Q: The target is a fungal N-terminal domain-containing protein from Gammaproteobacteria.

Target sequence: MSKIINLGCSVSDVHRRYAEIHGALFGLTSYRMILYALKGKTSSLYSDYELRLNTLQDELTGLVEQINRVDEDDLPLRNAAKLQQTLIDYTQTLNRAISQLRSICGHLNNNEEDYRSTNESGQPTFNQDKVDYDYTIRELERIGTKLNKLFSTY

Starting binder: MSFEEKMEILRKKVIEYFKKKGITKEMLKKLRKLFMIISLRSKNIEQFKELLKLVKKAFEVVYFK

Here is the predicted structure of the unmutated complex.
């Protein structure tokens, strides 16, 4: 099978693993879950998410390098540059989404509830990360739709 | 008024409610963390209000009953 298809599958697997953490953070909340969060220690949970997200970012960095090295002979002639570039754009946008989600987990882990856009060290606040993340996941969906179409015509 | 601005108004009201009952800095930290958690899980102000009611109820049961 084509190297670019295999790399696309690898990026998709990273997306799936990221989406599990997103779902855990943005999923439904019940009274019982709120009681557990209030009574329990939650710092290890968000630290675990941060570590897992960091691992995914490392994988995506390596994947971008591999996608850039794909030989033109392994790409469809008509759309070769567009397919390769779109997969790179998707992978980099996914990495940015993961970075922003990791920062949100950091704010949750440290109880950093500053609602300004940046703190005194110049880092994004919890609210700014939420705003940036919402934008990034919309861009990820747009690029993903484009990418799916390109692969379907391959 | 933005969704974030509406949430901030409601958060402040809940904080003031518990301050009148006597709240420590540690209790306030836990309350603010719950606000962060439910804000992520709310698509609109109606969902935030429903989750905020649960937070207020849980917080009252744990610290004031």
């Amino acid at each position: 099978m084509s190297k670019i298809i295999n790399l696309g599958c690898s990026v998709s697997d990273v997306h799936r693993r990221y989406a599990e953490i997103h779902g855990a953070l943005f999923g439904l909340t019940s009274y019982r879950m709120i009681l557990y969060a209030l009574k329990g220690k939650t710092s290890s949970l968000y630290s675990d998410y941060e570590l897992r997200l960091n691992t995914l970012q490392d994988e995506l960095t390596g994947l971008v390098e591999q996608i850039n090295r794909v030989d033109e002979d392994d790409l469809p002639l008509r759309n070769a540059a567009k397919l390769q570039q779109t997969l790179i754009d998707y992978t980099q946008t996914l990495n940015r989404a993961i970075s922003q989600l990791r920062s949100i987990c950091g704010h949750l882990n440290n109880n950093e509830e500053d609602y300004r856009s940046t703190n005194e060290s110049g880092q994004p606040t919890f609210n700014q990360d939420k705003v940036d993340y919402d934008y990034t996941i919309r861009e990820l969906e747009r690029i993903g739709t484009k990418l799916n179409k390109l692969f379907s015509t391959y | 008024m933005s969704f974030e601005e509406k949430m901030e108004i409601l958060r402040k009201k809940v904080i003031e409610y518990f301050k009148k009952k006597g709240i420590t800095k540690e209790m306030l930290k836990k309350l603010r963390k719950l606000f962060m958690i439910i804000s992520l899980r709310s698509k609109n102000i109606e969902q935030f209000k429903e989750l905020l009611k649960l937070v207020k109820k849980a917080f009252e049961v744990v610290y004031f009953k």

A: Every structure and binding effect here is computed rather than measured.

Q: The first round makes binder mutations R11L and R41M. Arg11 rests against target Tyr115, while Arg41 hydrogen-bonds to target Thr29 and the backbone of Ala24 and Leu25. What happens to binding?

A: Decline, and a large predicted one. Leu11 still meets target Tyr115, but Met41 merely lies against target Ser30. Methionine cannot replace arginine's hydrogen bonds, which may contribute. The starting design remains the incumbent, the best so far and the base for new mutations.

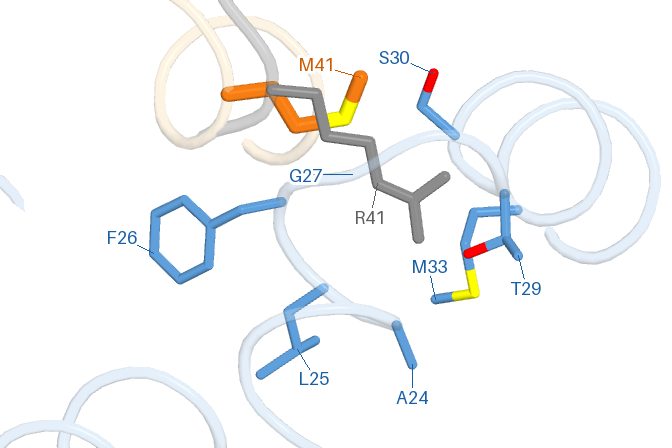
R41M beside target Ala24, Leu25, Thr29 and Ser30, with the old side chain gray, the new one orange and target residues blue. In every panel, a dashed line is a polar contact in that particular model; the discussion ignores those that don't recur across predictions.

Q: Do K33Y and L40Y make the binder stickier? Lys33 hydrogen-bonds to the target's Leu108 backbone, and Leu40 nestles among target Phe26, Ile104, Phe126 and Lys130.

A: No, far less sticky in the prediction, with no reliable bound arrangement. Tyrosine may be too bulky for Leu40's largely hydrophobic pocket, though either mutation could be responsible.

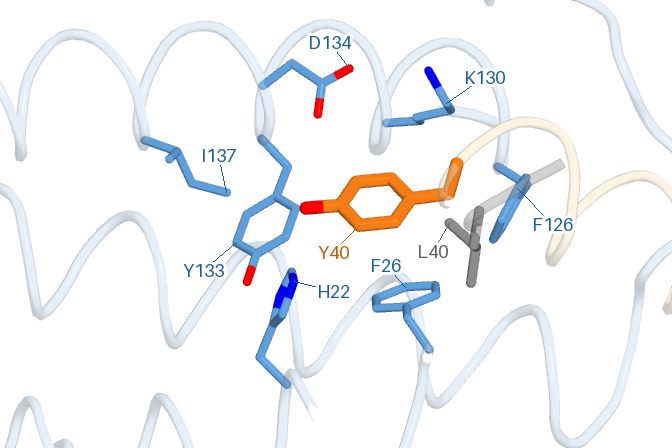
L40Y with target Phe26, Phe126 and Lys130.

Q: Are R32N and R41S deleterious? Arg32 forms a salt bridge with target Glu113, and Arg41 bonds to target Ala24, Leu25 and Thr29.

A: No, they are predicted to be advantageous, and this becomes the incumbent. Asn32 contacts target Glu113 and Asp114, and Ser41 keeps a hydrogen bond to Thr29, suggesting a small polar residue suffices. Binder Glu8 and Arg11 gain salt bridges to target Arg116 and Asp114, respectively.

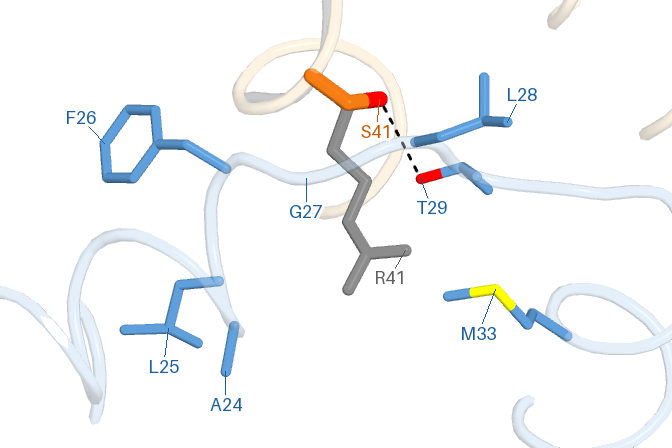
R41S with target Ala24, Leu25 and Thr29.

Q: E4K and F35V: good idea or bad? Glu4 pairs with target Lys130, and Phe35 leans on target Tyr115.

A: Bad idea; modelled binding drops sharply. Lys4 only grazes the target, and Val35 has no lasting contact. Placing a positive charge near Lys130 and removing an aromatic ring could both hurt.

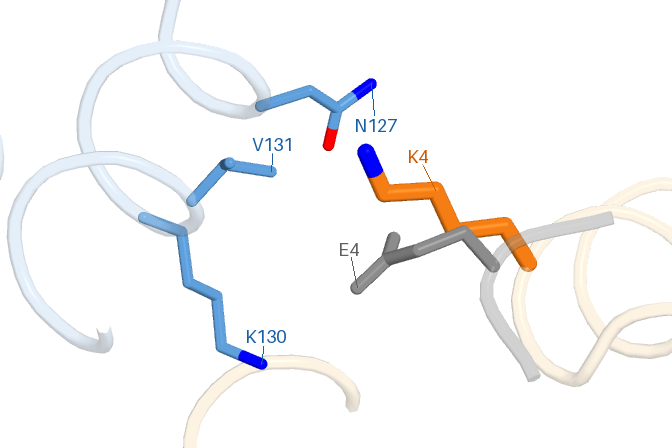
E4K with target Asn127, Lys130 and Val131.

Q: F59E and Y63F change two residues in the binder's third helix that touch target Leu38. A verdict on the effect?

A: Decline, as predicted. Phe63 keeps the contact, but Glu59 hardly reaches Leu38. A carboxylate is probably a poor partner for that hydrophobic side chain.

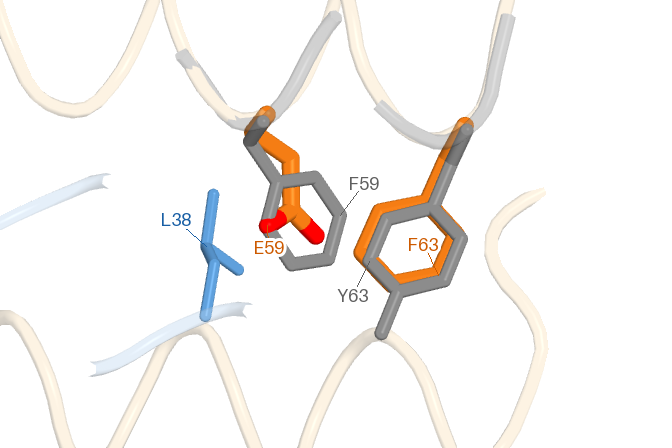
Y63F and F59E with target Leu38.

Q: Is the binder stickier with M36V and F59Y? Met36 sits among target His107, Leu108, Tyr115 and Phe126, and Phe59 against target Leu38.

A: No, it is computed to be much less sticky, with no trustworthy placement. Short, branched valine may fail to fill methionine's space, but its effect isn't isolated.

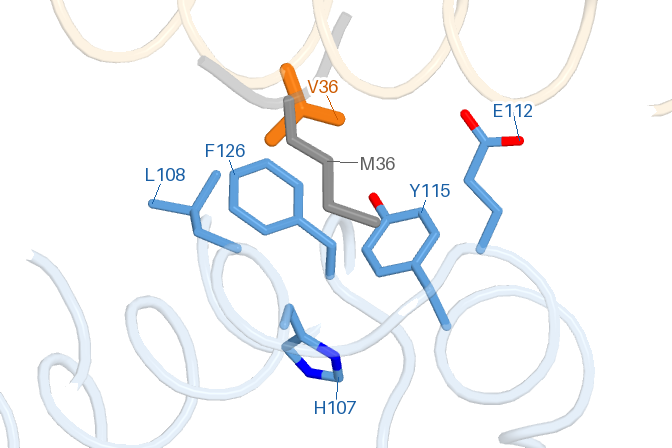
M36V with target His107, Leu108, Tyr115 and Phe126.

Q: Do I15V and S41V harm binding? Ile15 has no stable target contact, and Ser41 hydrogen-bonds to target Thr29.

A: Yes, they are predicted to be strongly deleterious. Val15 stays off the interface, while Val41 touches target Phe26 and loses the hydrogen bond. The missing hydroxyl is a plausible cause, although I15V could affect the binder's own fold.

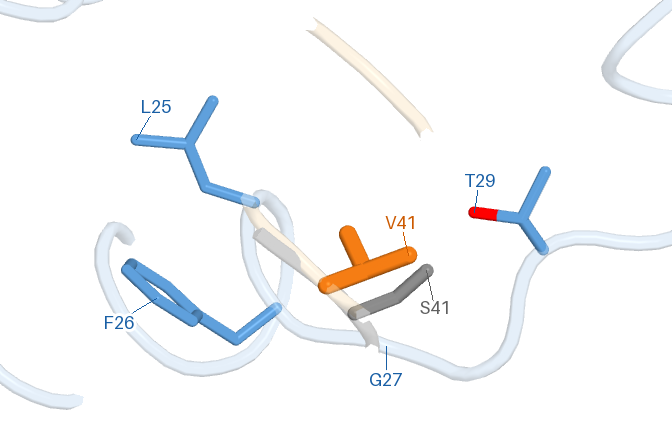
S41V with target Phe26 and Thr29.

Q: Are K29R and K57T a good idea? Lys29 lies along target Asn111, Glu112 and Glu113, and Lys57 against target Tyr31.

A: Neither good nor bad, really. Predicted binding holds about steady, and the incumbent stays. Arg29 still reaches Asn111 and Glu113, and Thr57 still meets Tyr31, which may be why little changes.

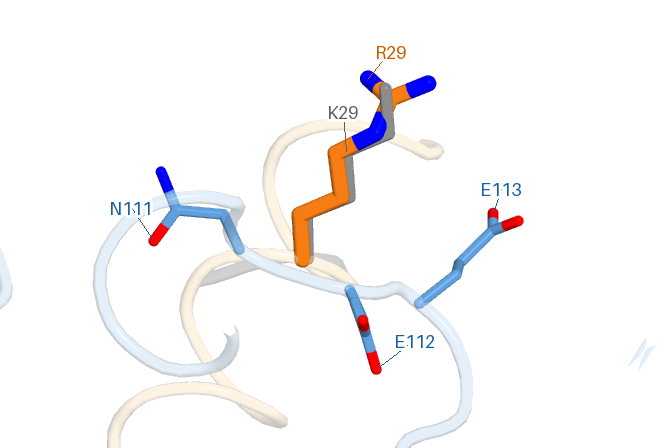
K29R with target Asn111, Glu112 and Glu113.

Q: How would you sum up K33Q and F59I? Lys33 touches target Tyr46 and hydrogen-bonds to Thr42 and the Leu108 backbone; Phe59 contacts target Leu38.

A: A predicted decline. Gln33 keeps both bonds but trades Tyr46 for target Asn111, and Ile59 retains Leu38. The salt bridges from binder Glu8 and Arg11 disappear, so the cost may be indirect.

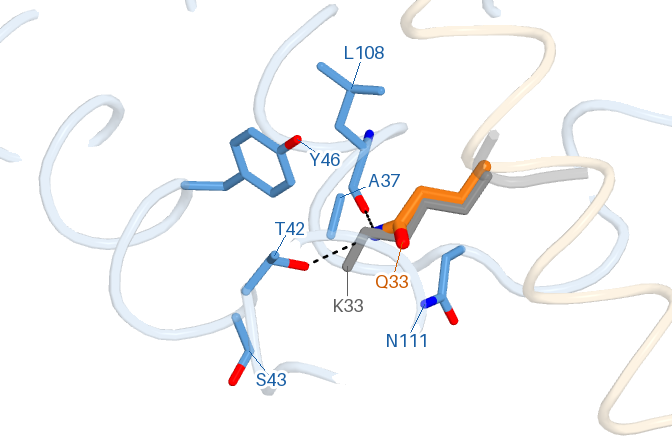
K33Q with target Thr42, Tyr46, Leu108 and Asn111.

Q: Do R11K and K25E add stickiness? Arg11 forms a salt bridge with target Asp114, and Lys25 with target Glu113.

A: No, the variant is modelled as about equally sticky and isn't kept. Lys11 preserves its bridge, while binder Glu25 and Lys29 lose their hold around Glu113. Those contacts seem dispensable.

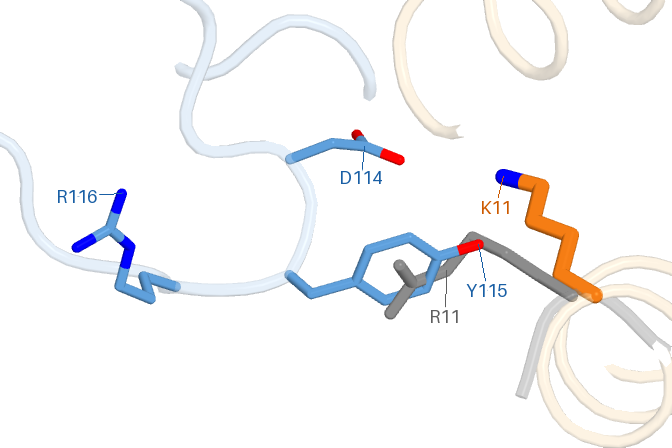
R11K with target Asp114 and Tyr115.

Q: Are L40R and V61Y deleterious? Leu40 occupies the pocket by target Phe26, Ile104 and Phe126, and Val61 just brushes target Tyr31.

A: Yes, severely, according to the prediction, which yields no convincing complex. Burying arginine's charge among hydrophobic residues is a likely problem, though the binder's Tyr61 may contribute.

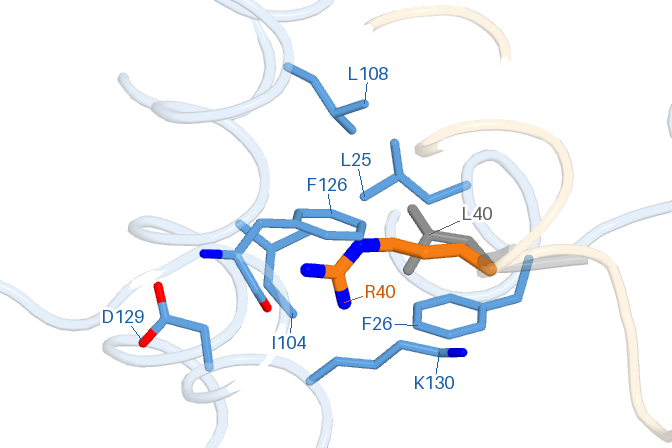
L40R, laid onto the earlier design's pose, with target Phe26, Ile104 and Phe126.

Q: Good or bad for binding: E8Q with K57F? Glu8 pairs with target Arg116, and Lys57 rests on target Tyr31.

A: Neither; expected binding is about level, so the incumbent stands. Gln8 exchanges the salt bridge for a hydrogen bond to target Tyr115, perhaps an even trade, and Phe57 keeps the Tyr31 contact.

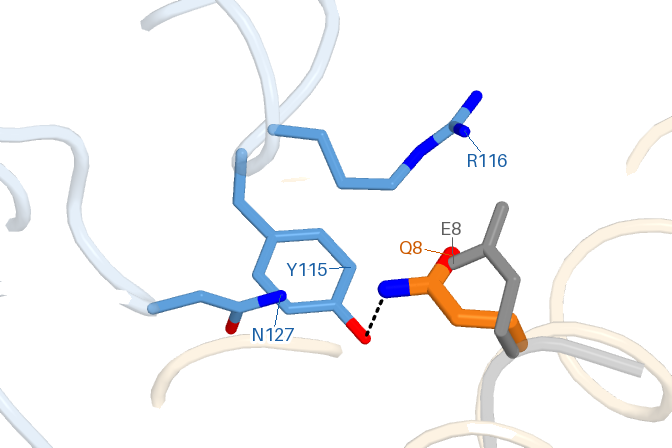
E8Q with target Tyr115 and Arg116.

Q: What is your verdict on L34P and K65N? Leu34, in the binder's second helix, touches target Ile34 and Leu38. The binder's terminal Lys65 makes no persistent contact.

A: Improvement, in the prediction, and both are carried forward. Pro34 sits against target Ala37 and Leu38, while Asn65 stays free. Binder Ile37 and Ile38 now reach target Tyr46 and Ile34, respectively, and binder Ser39 hydrogen-bonds to target Lys130, although Arg11 and Lys25 on the binder lose their salt bridges. Proline usually disrupts helices, but here it may let this one settle closer.

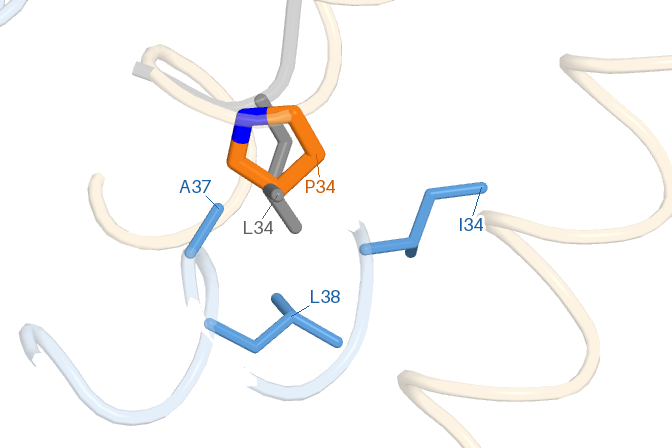
L34P with target Ile34, Ala37 and Leu38.

Q: Do R11K and K57M make this incumbent stickier? Arg11 now hydrogen-bonds to target Tyr115, and Lys57 still touches target Tyr31.

A: No, predicted stickiness falls steeply, and the binder's position becomes uncertain. R11K was tolerated earlier, as were other replacements of Lys57. Arginine may matter more in this background, but the contacts don't settle it.

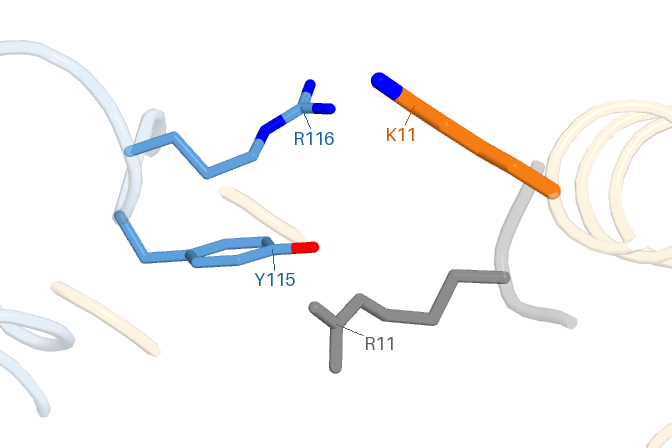
R11K, superimposed on the earlier design's pose, with target Tyr115 and Arg116.

Q: Are F35W and S41L damaging? Phe35 contacts target Tyr115, and Ser41 now bonds to the target's Gly27 backbone.

A: Yes, the computed damage is large. Trp35 retains Tyr115, but Leu41 meets target Phe26 and Thr29 without a hydrogen bond, and binder Leu40 loses target Phe126. This again suggests that position 41 needs polarity.

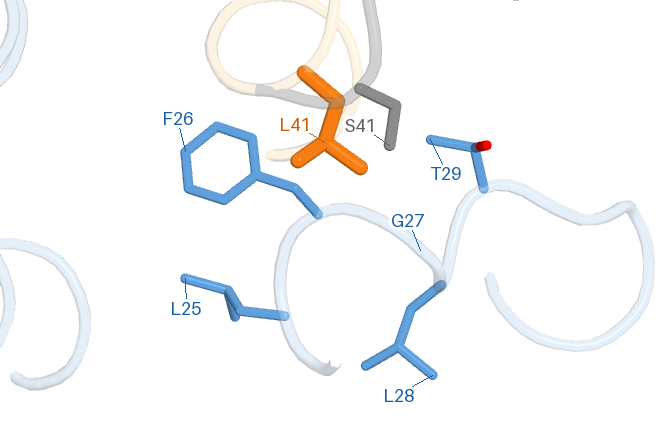
S41L with target Phe26, Gly27 and Thr29.

Q: F59M plus V61E: good idea or bad? Phe59 lies on target Leu38, and Val61 scarcely reaches target Tyr31.

A: Good idea; predicted affinity rises, making this the incumbent. Met59 keeps the hydrophobic contact, and Glu61 hydrogen-bonds to Tyr31. Binder Glu8 also gains a bond to target Tyr115, and binder Val62 meets target Lys39. The added bonds may explain the gain, but neither mutation is tested alone.

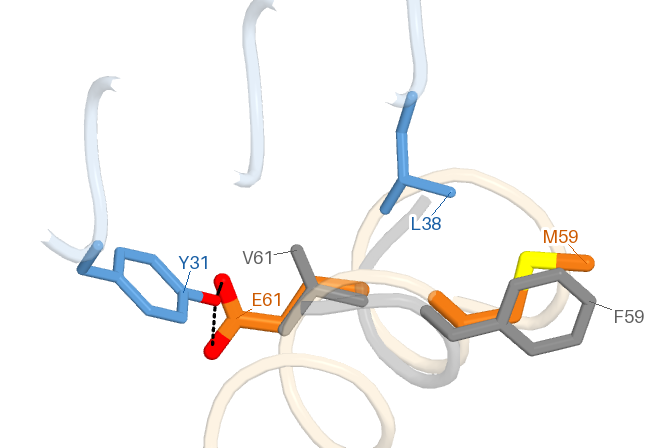
F59M and V61E with target Tyr31 and Leu38.

Q: And a word for M36Y with A58M? Met36 fits among target His107, Leu108, Tyr115 and Phe126, and Ala58 against target Tyr31 and Leu35.

A: Decline, predicted to be steep, with no dependable binding geometry. Both mutations enlarge side chains at the interface, so crowding is plausible.

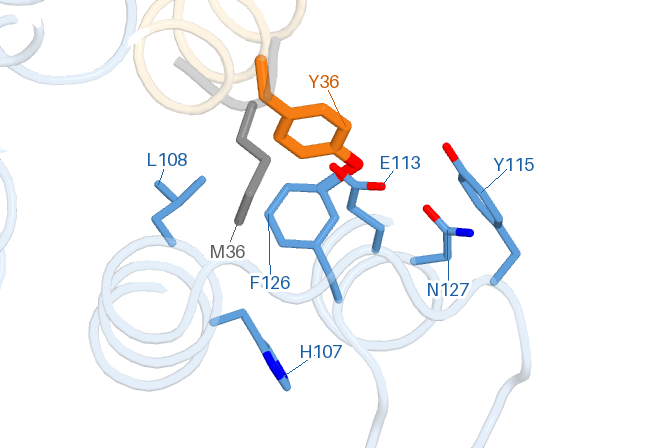
M36Y with target His107, Leu108, Tyr115 and Phe126.

Q: Which design comes out best overall?

A: The one carrying R32N, L34P, R41S, F59M, V61E and K65N. It is predicted to bind far better than the start, with a confidently modelled interface.

Its sequence: MSFEEKMEILRKKVIEYFKKKGITKEMLKKLNKPFMIISLSSKNIEQFKELLKLVKKAMEEVYFN

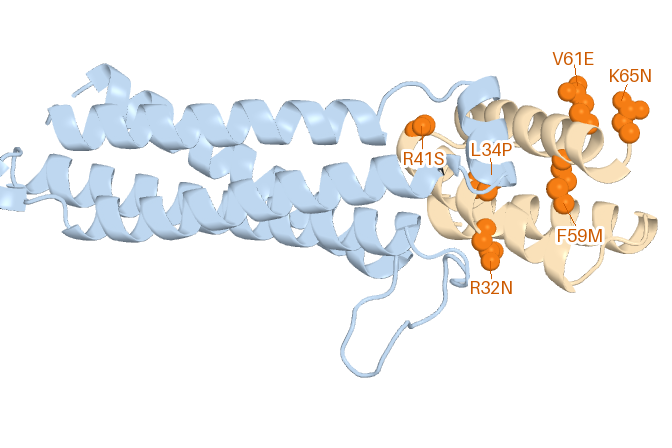
The final complex, with the target pale blue, the binder pale orange and side chains that differ from the start as orange spheres.

Q: What does this target want from a binder?

A: The mutations come in pairs, so individual preferences are inferences. In the binder's second helix, the predictions favor hydrophobic Met36 and Leu40 around target Phe126, Phe35 against target Tyr115, and a small hydrogen-bonding residue at 41 near target Gly27 and Thr29. They also favor keeping Asn32, Lys33 and Pro34 alongside them.

In the third helix, they favor methionine at 59 against target Leu38 and a hydrogen-bond acceptor at 61 for target Tyr31. In the first, they favor Glu4 opposite target Lys130 and Arg11 beside target Tyr115. Binder positions 8, 25 and 29 appear more forgiving.

Designs are predicted to fare worse with hydrophobic residues at 41, tyrosine or arginine at 40, valine or tyrosine at 36, added bulk at 58, a positive charge at 4 or a negative one at 59.